# Side-chain substitutions in a minibinder against NusB

The target is the transcription antitermination protein NusB: MTTENNKPPVKTANQRGAARLAAVQALYQMDIGGTGVLEVVAEYETHRLGQEIDGETYLKADASWFRSIVAGVVRDQTKIDPLIRQALQDDWSLARVDSTVRAILRAGTFELLERKDVPIAVIVTEYVEIAHAFFQEDEPKLVNAVLDRIAKQVRVPAVK

The starting design is an 84-residue minibinder: MTVEELLKELLENPGKFTEEELIAIFSGFSLKDKMELRARIVTAVLIAKRNKGKFGDDEKKRKETIRHRKRTVHALFQVIKEQQ

The predicted pose of the binder on its target:
């Protein structure tokens, strides 16, 4: 009987979670500040090494995961933004939602489209948690509802 | 006051300022500096949520720290939105 090769899930999950947060912040910075994708990625990758917050060595973001999300959102924006727009109700505009909410929705939608190996519940939970870190009101509920609706549209149960 | 000095104060003394005081303080910083502050304080929120060991067994202090840091993030969003 061969032994299964199990990776330690907590450390990898923490590094991916840190990468998701960094991607949301990078996308927001691009949206607000007009910074190009190459410049923002270089800035984040250069400054994340050894960064300390609150007297603790910060969780090191998975650089490959971070880069994949940011570059992927930019590459696929013409597919991503219409999905968000459709999942928002008719009296909402993607341009009128908060810029941080828009960044969260873009990153979450990218993962729902392109990370089929990641369960829907994981993606939605992670981006709702990020929304809870930024907001005190109803924004996390909006993120949850929109990402759930997109998942139902793009995650067809064809395998399994 | 520099970004680093303000950040140190906010992290060490999370309940020191009212939201109104925070808005006034943040209004004196550039947009670039406000975005930097926001990014670092949100990271501190997630560290506090995920790293219970940092607070020992003092769950009340951990939850209060999270609440104050989120209030600080909210004040930053209000000021940044005014510049939009």
């Amino acid at each position: 009987m061969t032994t299964e090769n199990n990776k330690p899930p907590v450390k990898t999950a923490n590094q991916r979670g840190a990468a998701r947060l960094a991607a949301v912040q990078a996308l927001y910075q691009m949206d607000i500040g007009g910074t190009g994708v190459l410049e923002v990625v270089a800035e984040y990758e250069t400054h994340r090494l050894g960064q300390e917050i609150d007297g603790e060595t910060y969780l090191k973001a998975d650089a490959s995961w971070f880069r994949s999300i940011v570059a992927g959102v930019v590459r696929d924006q013409t597919k991503i933004d219409p999905l968000i727009r459709q999942a928002l109700q008719d009296d909402w505009s993607l341009a009128r939602v908060d810029s941080t909410v828009r960044a969260i929705l873009r990153a979450g939608t990218f993962e729902l489209l392109e990370r089929k190996d990641v369960p829907i519940a994981v993606i939605v939970t992670e981006y709702v948690e990020i929304a809870h870190a930024f907001f005190q009101e109803d924004e996390p509920k909006l993120v949850n509802a929109v990402l759930d609706r997109i998942a139902k549209q793009v995650r067809v149960p064809a395998v399994k | 006051m520099t970004v680093e000095e303000l950040l140190k104060e906010l992290l060490e003394n999370p309940g020191k300022f009212t939201e109104e005081e925070l808005i006034a303080i943040f209004s004196g910083f550039s947009l670039k500096d406000k975005m930097e502050l926001r990014a670092r304080i949100v990271t501190a929120v997630l560290i506090a949520k995920r790293n219970k060991g940092k607070f020992g067994d003092d769950e009340k202090k951990r939850k209060e720290t999270i609440r104050h840091r989120k209030r600080t993030v909210h004040a930053l969003f209000q000021v940044i939105k005014e510049q939009q």

The binder meets NusB mainly through its third and fourth helices. The site combines helical target residues, including L21, Q25, Y28, I32, A133 and F134, with loop residues such as I53, D54, Y58 and F135. All structures and binding changes described here are computational predictions, not observations. Each variant is compared with its parent, the best design so far, and substitutions always refer to the binder.

## R40K+R69F

In the starting design, R40 of helix 3 rests against target I53, and R69 of helix 4 forms a salt bridge with target D54. The variant ranks lower and is dropped. K40 lies against Q51 instead, F69 has no lasting target contact, and binder L46 shifts from L21 to E129. The cost cannot be assigned to either substitution alone.

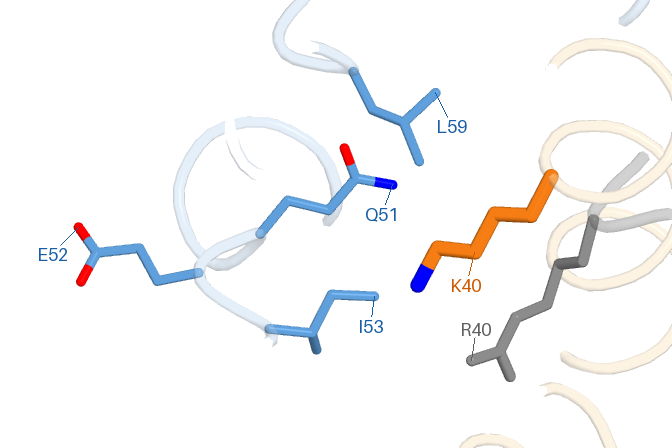
R40K near target Q51, E52, I53 and L59, with the old side chain gray, the new one orange and target residues blue. In every panel, a dashed line is a polar contact in that particular model; the text goes by what most predictions agree on, which may be fewer bonds.

## L31V+A44I

L31 and A44, both in helix 3, only graze target I32 and I53, respectively. With these substitutions the modelled interaction gets much weaker, so the parent stays. V31 loses touch with the target, while I44 presses against I53 and binder R40 loses its contact there. Crowding by I44 is possible, as is poorer helix stability, since both new residues are β-branched.

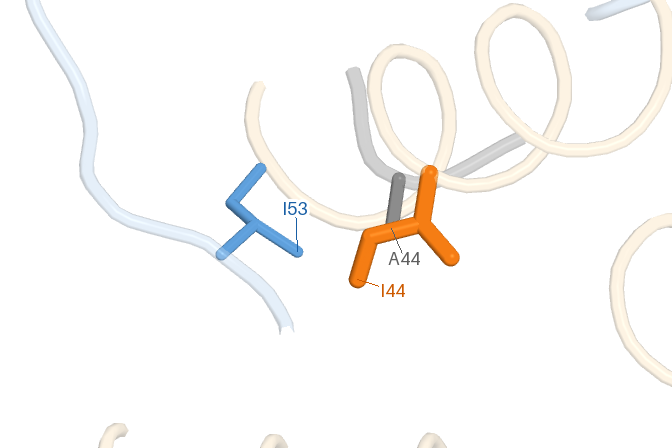
A44I beside target I53.

## R40M+R50Y

R40 lies against target I53, and R50, further along helix 3, pairs with target E126. Replacing both arginines is computed to be unfavorable, and the variant is discarded. M40 contacts Q51 and I53, Y50 just brushes E129, and binder K49 gains a salt bridge to E129. The E126 pairing disappears, but these contacts do not establish which substitution is responsible.

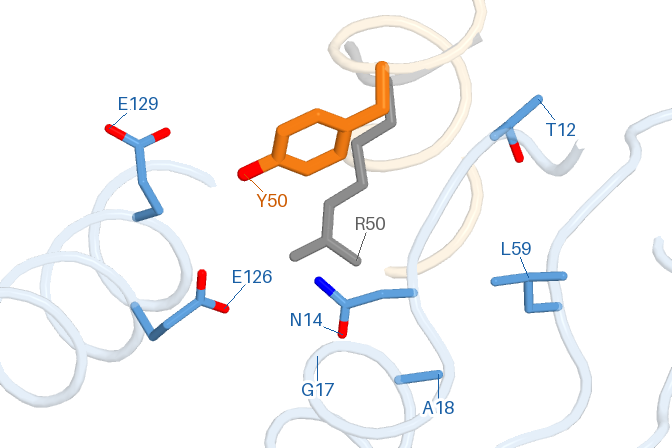
R50Y with surrounding target residues, including L59, E126 and E129.

## I41V

I41 sits in helix 3 without any persistent target contact. Shortening it to valine ranks higher, and this variant becomes the parent. V41 does not engage the target either, so the contacts leave the gain unexplained; an effect on the binder's own packing is one possibility.

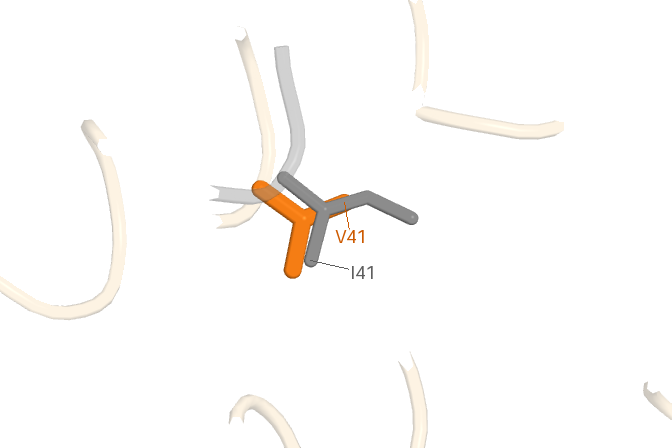
I41V, with no target residue close enough to be drawn.

## A39F+F77K

A39 in helix 3 touches target Q25, and F77 in helix 4 lies against target D98. The modelled interaction gets stronger, and both substitutions are carried forward.

F39 reaches L21 and A22 as well as Q25. K77 forms salt bridges with D98 and E139 and leans on F135. Elsewhere, binder H74 gains contact with Q136 and binder E36 leaves R48. Both substitutions make chemical sense: the ring covers nonpolar surface beyond alanine's reach, and lysine complements an acidic neighborhood. Their contributions cannot be separated.

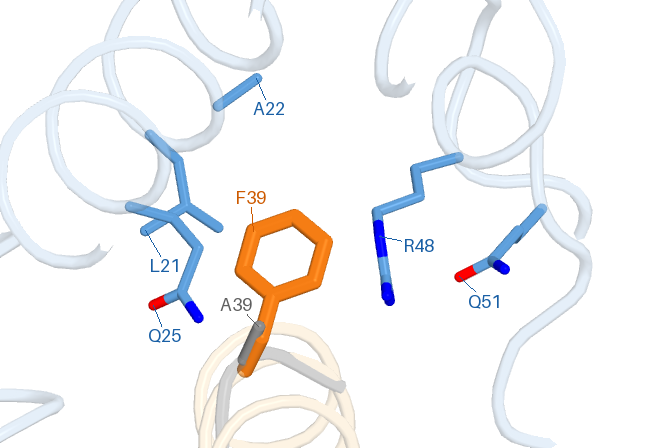
A39F among target L21, A22, Q25, R48 and Q51.

## M35F

M35, in helix 3, nestles against target Y28, Q29 and I32, and its backbone hydrogen-bonds to Q25. Phenylalanine here is computed to be unfavorable and is not kept. F35 retains the side-chain contacts but loses the hydrogen bond. Binder R38 now bonds to Q25, F39 trades L21 for Y44, and binder K70 and H74 lose interactions with Q136. The rigid ring probably shifts a helix that flexible methionine allows to settle.

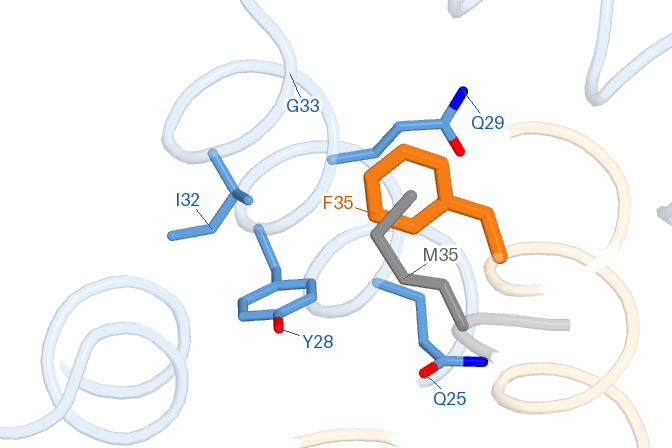
M35F with target Q25, Y28, Q29, I32 and G33.

## R50K+K70Y

R50 now forms salt bridges with target E126 and E129, while K70 in helix 4 hydrogen-bonds to the target backbone at H132 and F135 and, through its own backbone, to Q136. The variant ranks about level with the parent, which is retained. K50 keeps the E129 bridge. Y70 keeps the H132 bond and lies across H132, A133 and Q136, so added packing may offset the lost polar contacts.

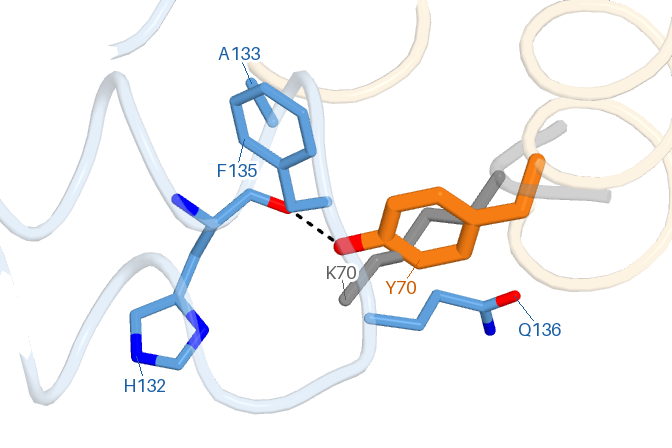
K70Y alongside target H132, A133, F135 and Q136.

## I80S

I80, near the end of helix 4, makes only glancing contact with target Y28. The serine variant ranks far lower and is rejected. S80 makes no sustained target contact, and binder H74 loses Q136. So large a penalty for so little lost contact suggests that isoleucine also supports the binder's own packing at the edge of the interface.

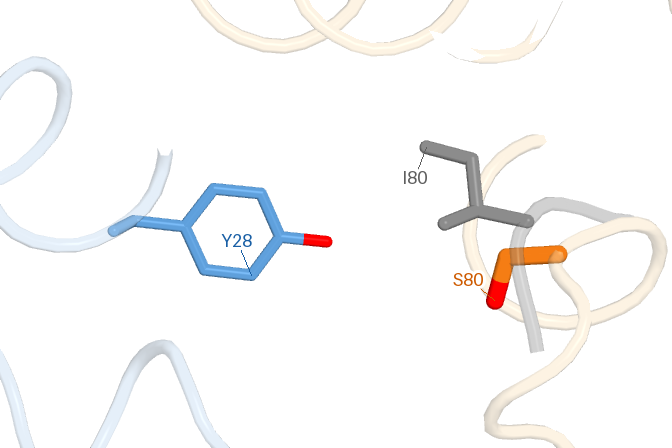
I80S near target Y28.

## R40K

In the current parent, R40 lightly touches target Q51 and I53. Lysine leaves the modelled interaction essentially unchanged, and arginine stays. K40 hydrogen-bonds to Q51 and rests on I53, so either long, basic side chain seems to serve. This points toward R69F as the liability in the earlier pair, although the parent has since changed.

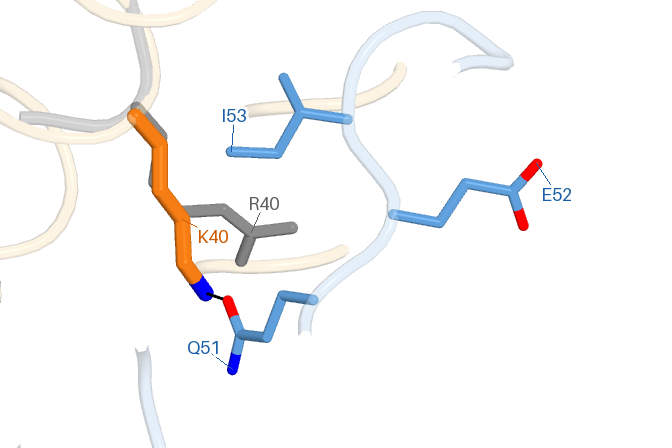
R40K next to target Q51, E52 and I53.

## E36D+R38L

E36 has no stable target partner, whereas its helix 3 neighbor R38 lies against target Y28 and F134 and hydrogen-bonds to T100. The pair is computed to be favorable and defines the new parent.

D36 comes just within reach of R48 and Q51, and L38 fits against Q25, Y28 and F134. Binder K77 takes over the T100 hydrogen bond, and the F39 backbone gains one to Q25, though some contacts with A133 and Q136 are lost. Leucine plausibly suits these aromatic surroundings because it covers them without burying a charge, but D36 may also contribute.

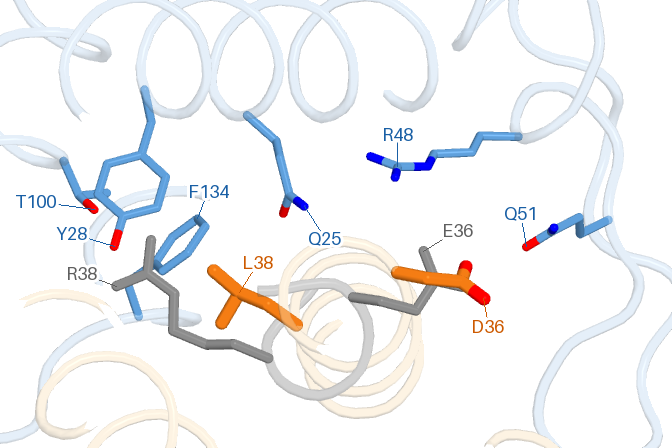
R38L+E36D with target Q25, Y28, R48, Q51, T100 and F134.

## L38M+R69G

L38 contacts target Q25, Y28 and F134, and R69 still pairs with target D54. The computed effect is neutral, so the parent stands. M38 keeps the aromatic contacts but not Q25, G69 makes no contact, and the hydrogen bonds from binder F39 to Q25 and binder K54 to D54 lapse. The R69 salt bridge appears dispensable here, so its loss alone is a poor explanation for the earlier result with R69F.

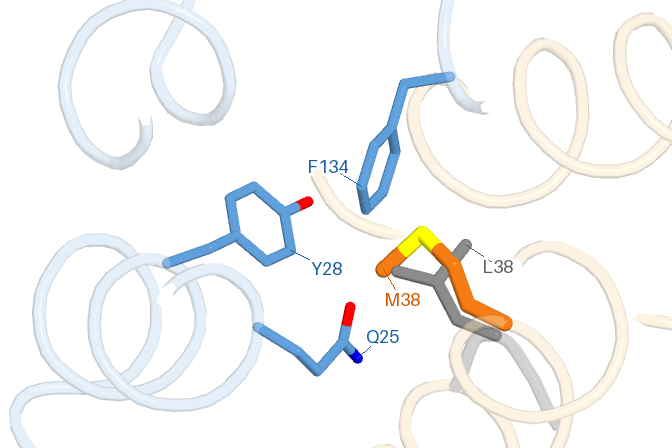
L38M against target Q25, Y28 and F134.

## R71K+I80Q

R71 in helix 4 skims target Q136, and I80 now rests on target I32. The modelled interaction becomes much weaker, and neither substitution is kept. K71 has no regular partner, Q80 still reaches I32, and binder F39 loses its backbone bond to Q25. Given the serine result, a polar residue at position 80 is the likelier cause, although R71K is not tested alone.

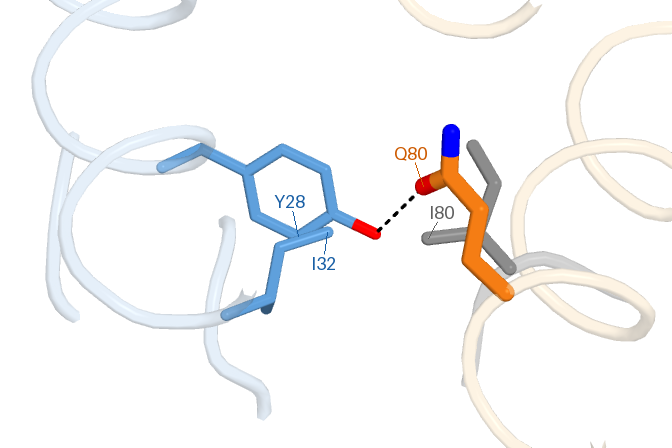
I80Q near target Y28 and I32.

## K54R

Binder K54, in a loop, hydrogen-bonds to the backbone of target D54 and forms a salt bridge with target E56. Arginine ranks about the same and is not adopted. R54 preserves both interactions and adds a salt bridge to D54, while binder K70 gains contact with A133. Either positive residue seems adequate, perhaps because an extra ion pair gains little in competition with water.

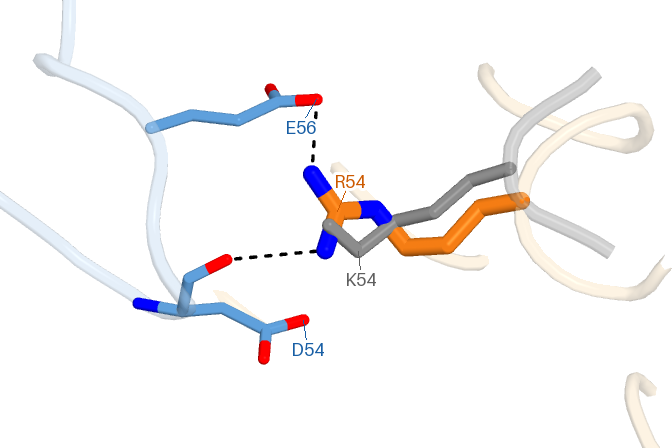
K54R facing target D54 and E56.

## L46M+R50W

L46 in helix 3 contacts target L21, E129 and A133, while R50 is now only marginally in touch with E126 and E129. The computed interaction hardly changes, and the parent is kept. M46 retains only A133, and W50 has no consistent contact. Binder F39 gains contact with Y44 and binder K49 bridges to E129, which may compensate. Position 50 evidently need not be charged in this setting.

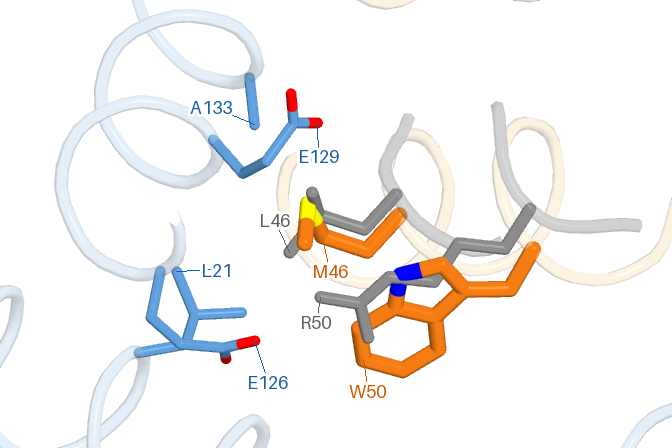
L46M+R50W with target L21, E126, E129 and A133.

## D36Q+V73F

D36 sits at the fringe of target R48 and Q51, and V73 in helix 4 abuts target F134. This combination is computed to be strongly unfavorable and is dropped. Q36 still grazes R48 and F73 still meets F134, but binder M35 and F39 lose their backbone bonds to Q25, and K70 loses Q136. A ring in the space of a valine may push the binder away, though removing the negative charge near R48 could also matter.

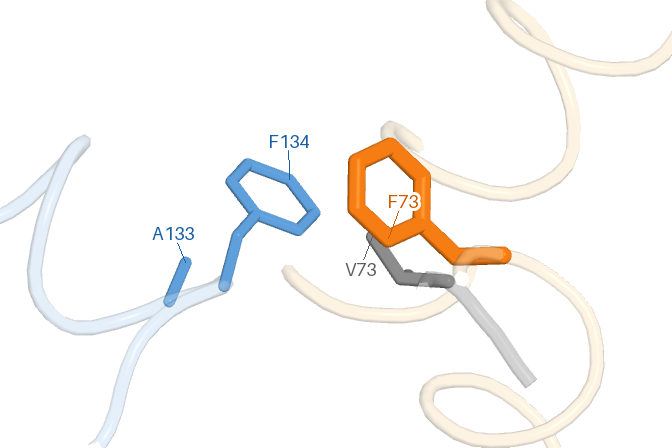
V73F beside target A133 and F134.

## I47V+Q84N

I47 in helix 3 lies against target I53 and Y58, and the C-terminal Q84 brushes target I32. The ranking is effectively unchanged, so the parent remains. V47 withdraws from the target, while N84 settles against I32. Either the I47 contacts contribute little, or the terminal contact balances their loss.

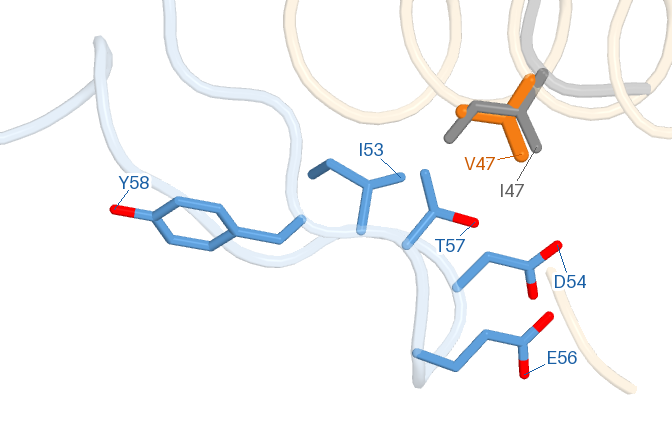
I47V near target I53, D54, E56, T57 and Y58.

## V45M+I80Y

V45 in helix 3 touches target A133, and I80 touches target I32. The variant ranks far lower and is set aside. M45 and Y80 keep those partners, but binder M35 loses its bond to Q25, L38 loses its Q25 contact, and F39 leaves L21. The larger side chains probably disturb the seating of helix 3. V45M may share responsibility, but every variant replacing I80 fares much worse.

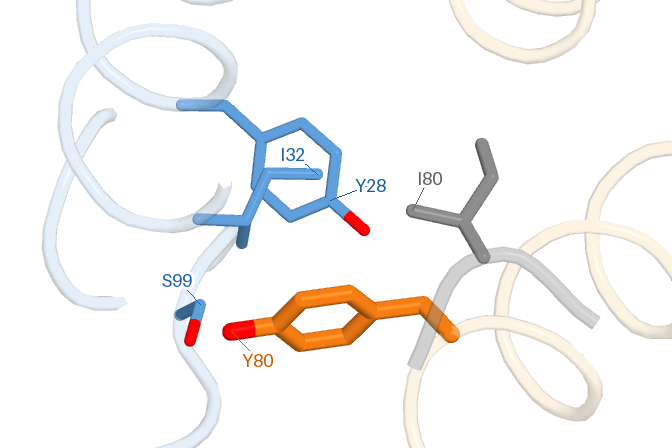
I80Y with target Y28, I32 and S99.

## The resulting design

The best design carries E36D+R38L+A39F+I41V+F77K: MTVEELLKELLENPGKFTEEELIAIFSGFSLKDKMDLLFRVVTAVLIAKRNKGKFGDDEKKRKETIRHRKRTVHALKQVIKEQQ

It ranks far higher than the starting design, and its interface is predicted with confidence.

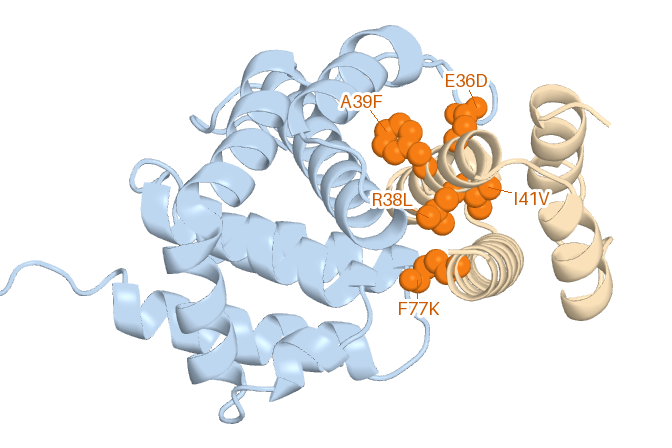
The final complex, with the target pale blue, the binder pale orange and side chains that differ from the start shown as orange spheres.

## What the target asks of a binder

The predictions favor a largely nonpolar face on helix 3. Binder M35 offers a flexible side chain to target Y28 and Q29, position 38 offers leucine or methionine to Y28 and F134, and F39 spreads over L21, A22 and Q25. V42, V45 and L46 cover the surface around L21, A133 and F134, while T43 and I47 meet I53 and Y58. On helix 4, the predictions favor a compact V73 against F134 and isoleucine at position 80 beside I32.

Positive charge suits binder position 77, next to target D98 and T100. Lysine and arginine serve about equally at positions 40 and 54, and the salt bridges from positions 50 and 69 appear expendable in some settings.

The predictions argue against phenylalanine at position 35 and against replacing I80 with serine, glutamine or tyrosine. Added bulk at positions 44, 45 and 73 also warrants caution, although these cases, like the gains at positions 38, 39 and 77, come only from paired substitutions.